# Shaping a minibinder against trigger factor

The target is the FKBP-type peptidyl-prolyl isomerase domain of trigger factor from Alcanivorax borkumensis.

Target sequence: GDRVNIDFKGLKDGEAFEGGTAEGQNLELGSGQMIPGFEDGIVGMKAGEEKDIDVTFPEDYQSEDLKGQAVVFHIKVNKVEGKALP

The site of interest includes the target's nonpolar F8, F17, M34, I35, F38, F57 and F73, along with its polar E18, E23, Q33, D60, Y61 and Q62.

The 91-residue starting binder: NNYSLRKYRRNAFAYFFMLNGIFYRIIKEYRKKYGLSDEDVKIIRNYFKELQEEFMKMIKRVESEEEVDRLLDEFEEALDEFIERIVEFLQ

Predicted complex (target, then binder):
């Protein structure tokens, strides 16, 4: 999968939560580092592009504050690194 | 107020958040492979949550980026040891 460098800010009920904000974070798409739906929302984004992604945390997620919750992530892709394979 | 340190702490918290995703998937994988009970999964998840909360509290108190990095290294070591014990127990 492609590697991206991103800024992200997650808002639950319009409020930022601890761990939901980062600048210059590297993420390898397809790695599974983030919850389901987050990485899928980034696929196809270009460097410099910004997008809001709606993500619902799994009901069996370990965080009591986040499990089952709908969160909006504002994403900015700073870089896209990787190569397309035929 | 250390602007650089505040940004560094925020990124450390995001790192813990990303590890939650990895841990969530590892647990789902082990549940299928080893047939973990709901109680086993709950115990494992609570340990991970408590470990993260403890380290996040310590990161809020440190006064340098170097101390943040040291705590992150200690967290990774503690997590690796925990995962090793789980794997050995299930073998």
């Amino acid at each position: 999968g492609d590697r991206v460098n991103i800024d992200f800010k997650g808002l639950k009920d319009g409020e930022a939560f601890e761990g939901g904000t980062a600048e210059g974070q590297n993420l390898e798409l397809g790695s599974g580092q983030m919850i389901p739906g987050f990485e899928d929302g980034i696929v196809g984004m270009k460097a410099g592009e910004e997008k809001d992604i709606d993500v619902t945390f799994p009901e069996d997620y370990q965080s009591e504050d986040l499990k089952g919750q709908a969160v909006v992530f504002h994403i900015k892709v700073n870089k896209v690194e990787g190569k397309a394979l035929p | 107020n250390n602007y650089s340190l505040r940004k560094y702490r925020r990124n450390a918290f995001a790192y813990f958040f990303m590890l939650n995703g990895i841990f969530y998937r590892i647990i789902k994988e082990y549940r299928k492979k080893y047939g973990l009970s709901d109680e086993d999964v709950k115990i494992i998840r609570n340990y991970f949550k408590e470990l993260q909360e403890e380290f996040m509290k310590m990161i809020k108190r440190v006064e340098s980026e170097e101390e943040v990095d040291r705590l992150l290294d200690e967290f990774e070591e503690a997590l690796d040891e925990f995962i090793e014990r789980i794997v050995e127990f299930l073998q």

All structures and binding outcomes here come from computation rather than measurement. Each candidate is made from the template, the best design so far, and compared with it. The first template is the starting binder, which cannot be placed reliably on the target.

## Candidate 1

Would the binder lose grip with F17→D and G21→T?

Prediction: Yes, its grip would loosen. Neither design has a dependable pose, so contacts cannot explain the loss. The template stays.

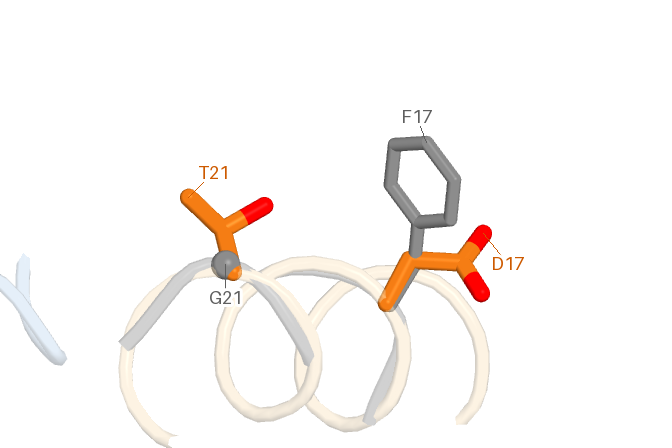
F17→D and G21→T, with the old binder overlaid on the new pose; old side chains are gray, new ones orange and target residues blue, though none is near enough to appear here. Dashes in these pictures mark polar contacts in a single prediction; the discussion ignores those that don't recur across predictions.

## Candidate 2

Should N20→H and Y24→I go into affinity maturation?

Prediction: No, they seem to undermine binding. Placement remains uncertain, leaving no contacts to interpret, and both mutations are dropped.

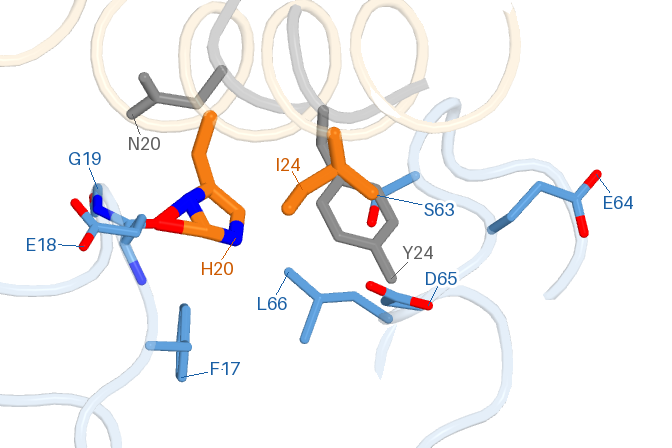
N20→H and Y24→I, with the old binder overlaid on the new pose, near target residues including F17, E18 and L66.

## Candidate 3

Is binding enhanced by A14→T and G21→T?

Prediction: No, it is diminished. Branched threonines may sit poorly in the binder's first helix, but without a trustworthy pose that is only a guess. The template is unchanged.

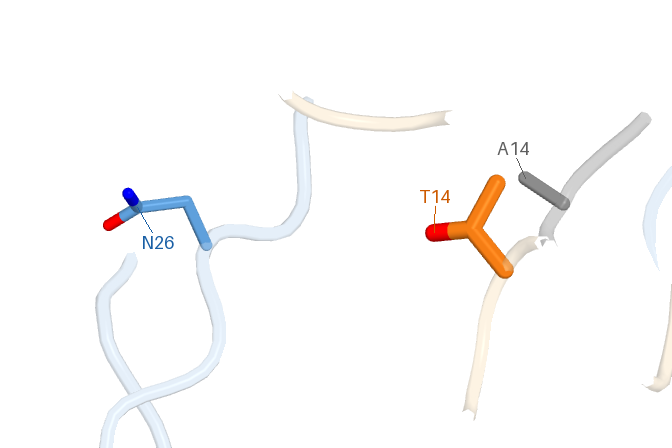
A14→T near target N26, with the old binder overlaid on the new pose.

## Candidate 4

Is the interaction likely to be reinforced by R45→N?

Prediction: Yes, likely reinforced. A credible pose emerges, with N45 on the binder's second helix lying against target Q62. A short, neutral amide may suit that neighbor better than a long, charged arginine, although the old contacts are unknown. This becomes the template.

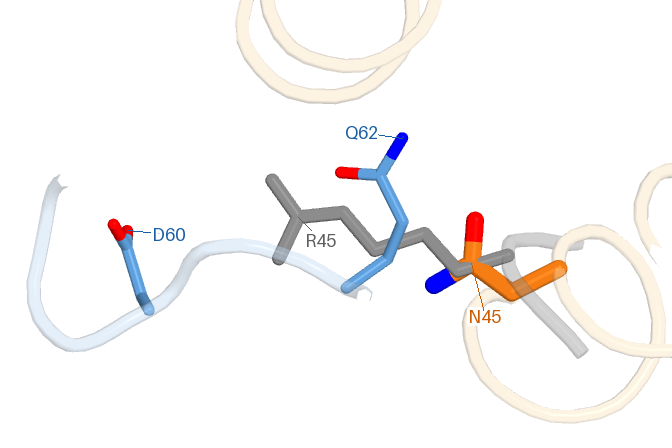
R45→N beside target D60 and Q62.

## Candidate 5

How do N20→G and G21→M look for binding?

Prediction: Promising, as binding improves. On the first helix, binder G21 only grazes the target, whereas M21 nestles against target M34, I35, F38 and F57 and makes a backbone hydrogen bond to Y61. Flexible, nonpolar methionine plausibly fills a pocket that glycine leaves empty.

Binder G20 keeps the backbone hydrogen bond to target Q62 and adds one to Y61, while binder R25 leaves target G32. Neither mutation is tested alone, and both are kept.

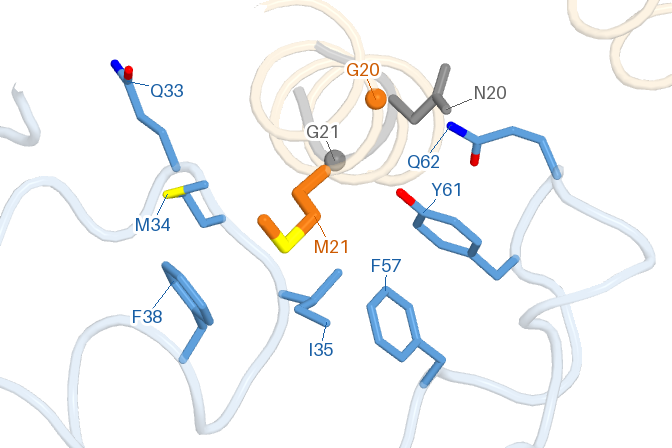
N20→G and G21→M among target M34, I35, F38, F57, Y61 and Q62.

## Candidate 6

Would F13→Y with N45→H loosen the binder's grip?

Prediction: No, its grip stays about the same. Binder F13 skims target G19, while Y13 rests against target E18. Binder H45 meets target Q62 as asparagine does, suggesting some tolerance there. Neither mutation is adopted.

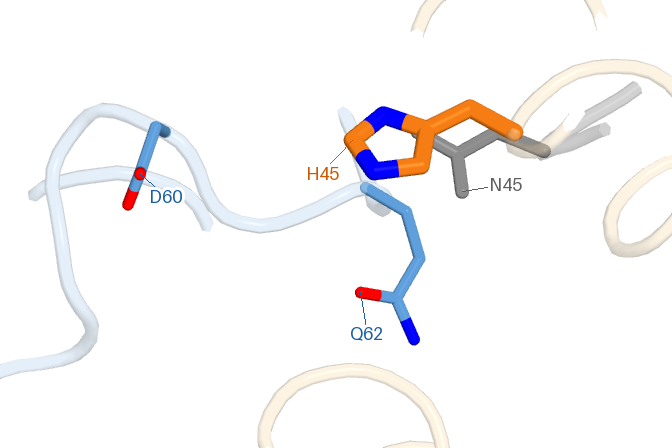
N45→H beside target D60 and Q62.

## Candidate 7

Are M21→R and K60→E worth carrying forward?

Prediction: No, they seem to undermine binding severely. The candidate has no reliable pose. Arginine would bring charge into the nonpolar pocket around binder M21, and glutamate would put a like charge where binder K60 forms a salt bridge with target E18. Either could contribute, and the template stands.

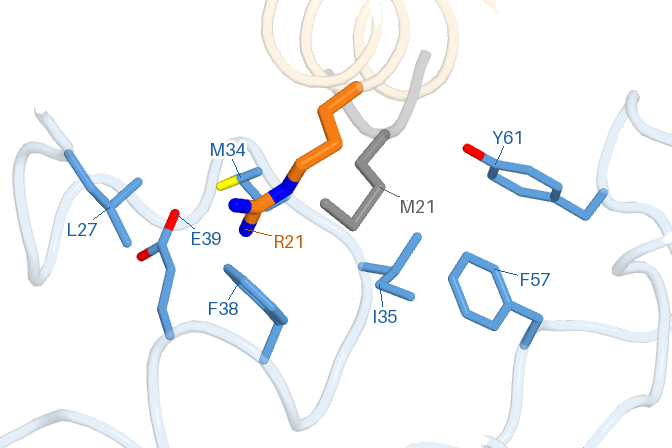
M21→R overlaid on the earlier design's pose, near target M34, I35, F38 and F57.

## Candidate 8

Does A14→G enhance binding?

Prediction: Yes, binding is enhanced. Binder A14 presses against target A22, whereas G14 lightly brushes target F8, G19, T21, A22 and Q25. Binder K7 gains a salt bridge with target E23, and binder N11 settles against the same residue. Removing the methyl group may let the first helix sit closer to the target strand. G14 joins the template.

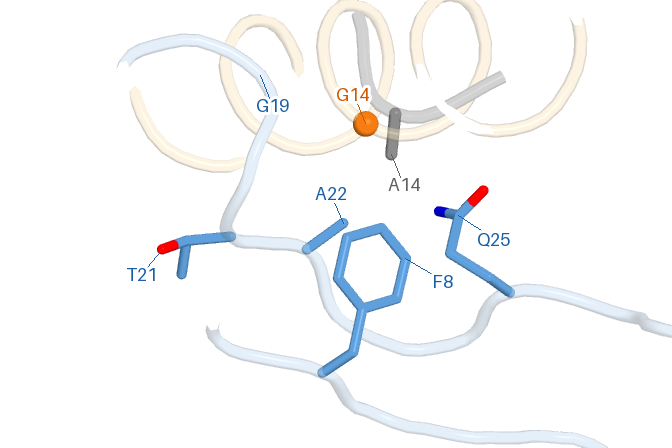
A14→G facing target F8, G19, T21, A22 and Q25.

## Candidate 9

Are F13→Y and M21→Y likely to reinforce the interaction?

Prediction: No, it is likely to be greatly weakened. Binder Y21 retains target M34 and I35 but lies against P36 and Y61 instead of F38 and F57. Binder Y24 and R25 lose packing against the target's Q33–I35 stretch, and binder Y13 only skims target E18, where F13 rests. A new salt bridge from binder R10 to target E23 does not compensate.

Since F13→Y appears tolerated in candidate 6, a poorly fitting ring at position 21 is the likelier cause. Both are discarded.

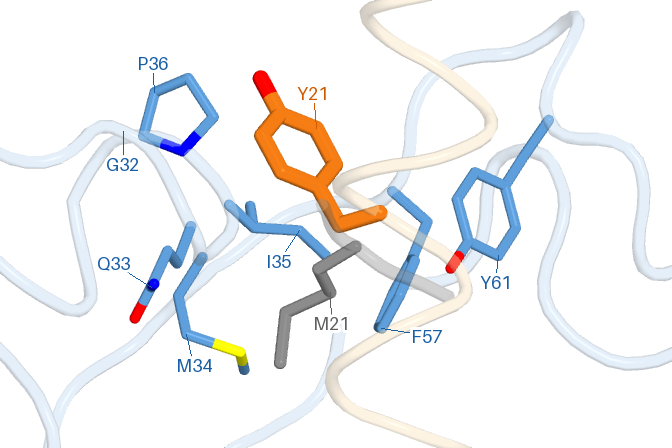
M21→Y near target M34, I35, P36, F57 and Y61.

## Candidate 10

How does K49→R look for binding?

Prediction: Unremarkable, with binding about unchanged. On the second helix, binder K49 has no lasting target contact. R49 hydrogen-bonds to the backbone of target Q62, which binder F48 now also meets. These additions bring no clear benefit, so the template keeps lysine.

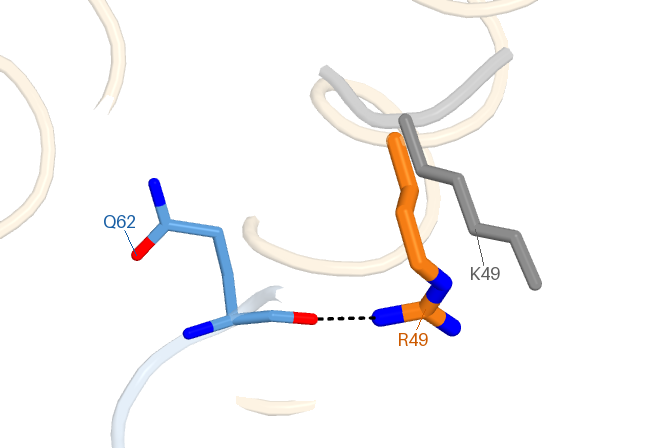
K49→R beside target Q62.

## Candidate 11

If the binder carried F17→A, would it lose grip?

Prediction: Yes, its grip would loosen. The binder's phenylalanine reaches from the first helix to target F8, F17, G19, F57, L66 and F73, while alanine retains only G19. The ring probably fills this largely aromatic hollow as a methyl group cannot. The template keeps it.

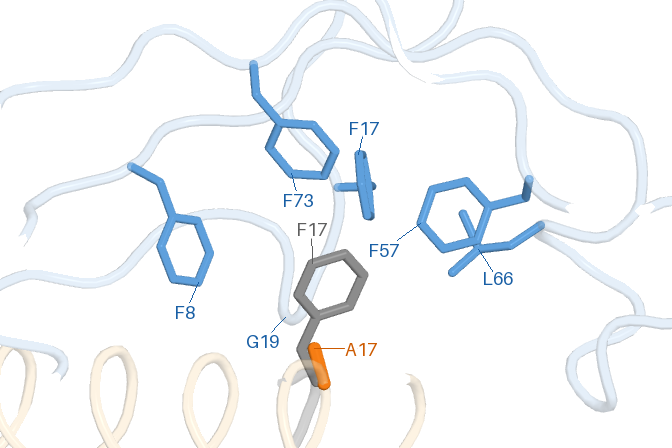
Binder F17→A among target F8, F17, G19, F57, L66 and F73.

## Candidate 12

Should N11→I and M21→Y go into affinity maturation?

Prediction: No, they seem to weaken binding. Binder I11 trades asparagine's hydrogen bond and packing with target E23 for a backbone hydrogen bond to target Q25. The salt bridge from binder K7 to target E23 also disappears, and binder Y21 again misses target F38 and F57. Both mutations may contribute, and neither is kept.

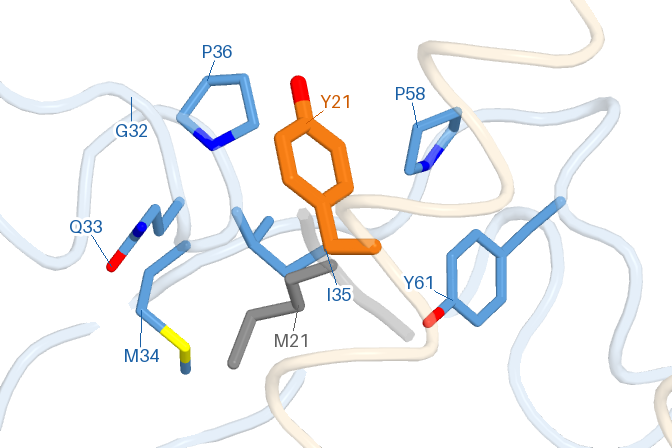
M21→Y near target M34, I35, P36, P58 and Y61.

## Candidate 13

Is binding enhanced by F13→L and E29→R?

Prediction: Yes, enhanced. Binder L13 lies against target E18 just as phenylalanine does, and binder position 29 has no persistent contact in either form. Binder F48 gains contact with target Q62, while binder K60 loses its salt bridge to target E18. These shifts do not clearly explain the gain. Both mutations enter the template.

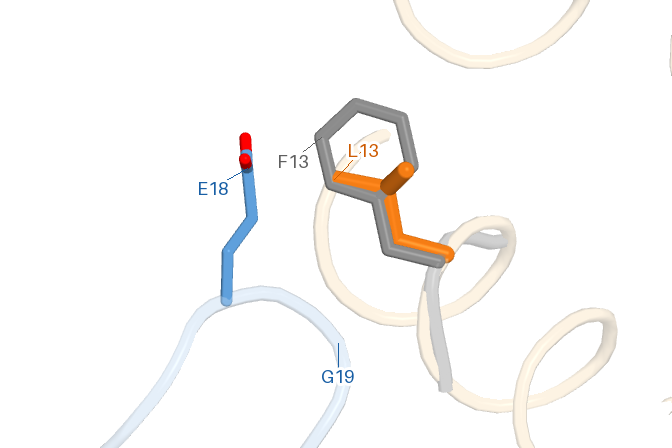
F13→L beside target E18 and G19.

## Candidate 14

Is the interaction likely to be reinforced by I22→S and R25→M?

Prediction: Yes, likely reinforced. Binder I22 leans on target Q33 and M34, whereas S22 forms a backbone-to-backbone hydrogen bond with Q33. Binder M25 gives up arginine's contact with target Q33 and hydrogen bond to M34, and lies against target M34 and I35.

A smaller residue paired with a nonpolar one may fit this target loop better, even though binder K28 loses its salt bridge to target D60. The pair is carried forward.

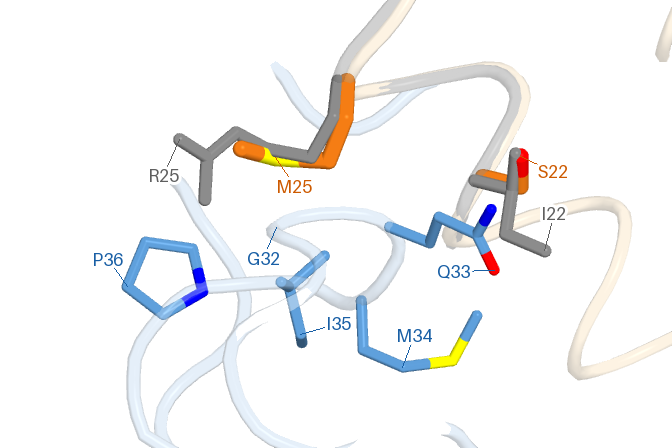
I22→S and R25→M along the target loop from G32 to P36.

## Candidate 15

How do F23→V and D73→E look for binding?

Prediction: Poor, as binding deteriorates. Before and after, binder position 23 only brushes target Q62, and position 73 on the third helix has no stable target contact. Binder F48 loses target Q62, but binder M21 and M25 gain packing on target Y61 and Q33, respectively. The cause is unclear, and the template stays.

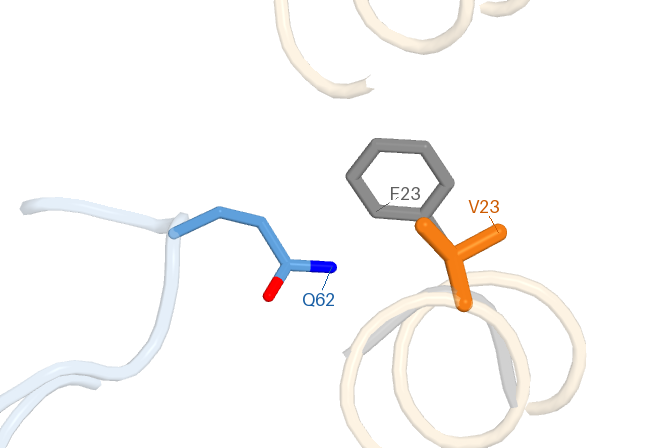
F23→V near target Q62.

## Candidate 16

Would R10→K cost the binder its grip?

Prediction: No, its grip stays about the same. Both long, positive side chains rest against target T21, which may make them interchangeable, although binder L13 loses its packing on target E18. The template keeps arginine.

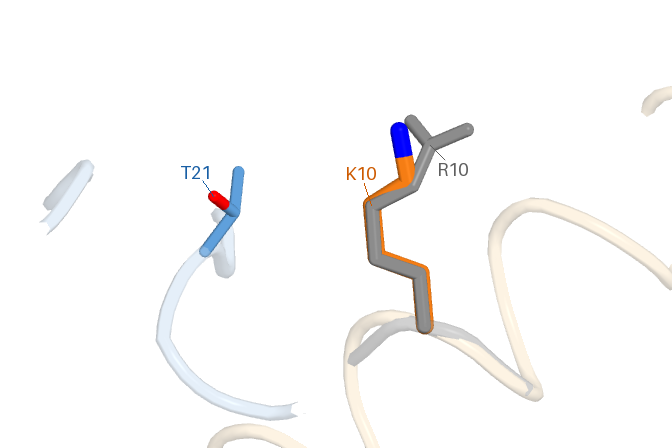
R10→K beside target T21.

## What this target wants from a binder

The best design is candidate 14, predicted to bind far better than the start. It carries F13→L, A14→G, N20→G, G21→M, I22→S, R25→M, E29→R and R45→N.

Final sequence: NNYSLRKYRRNALGYFFMLGMSFYMIIKRYRKKYGLSDEDVKIINNYFKELQEEFMKMIKRVESEEEVDRLLDEFEEALDEFIERIVEFLQ

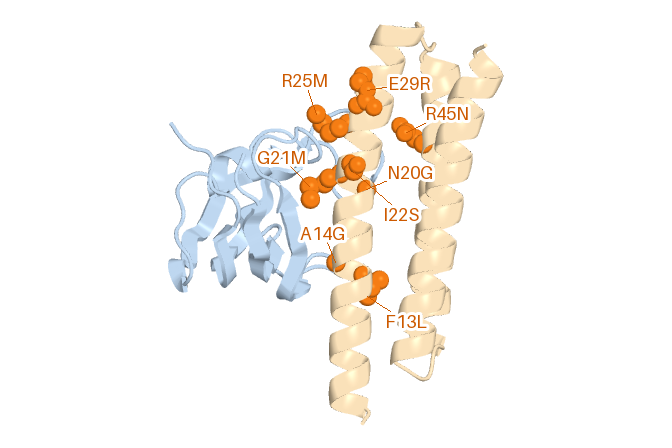
The final complex, with the target pale blue, the binder pale orange and side chains that differ from the start as orange spheres.

The predictions favor a nonpolar face on the binder's first helix. In the confidently modelled interface, a large ring at binder position 17 meets the aromatic hollow, and flexible M21 reaches target F38 and F57. Binder M18 and M25 extend this packing around target M34. Small residues are favored nearby: glycine at 14 and, each tested only in a pair, glycine at 20 and serine at 22.

Polar contacts surround this core. Binder K7 and N11 engage target E23, binder Y24 and R31 engage target D60, and binder K60 pairs with target E18 in the final model. Beside target Q62, the predictions favor asparagine over arginine at binder position 45.

They disfavor shrinking binder F17 to alanine. Every candidate with threonine, arginine or tyrosine at binder position 21 also fares worse, though always alongside another mutation, so methionine is the best-supported choice there.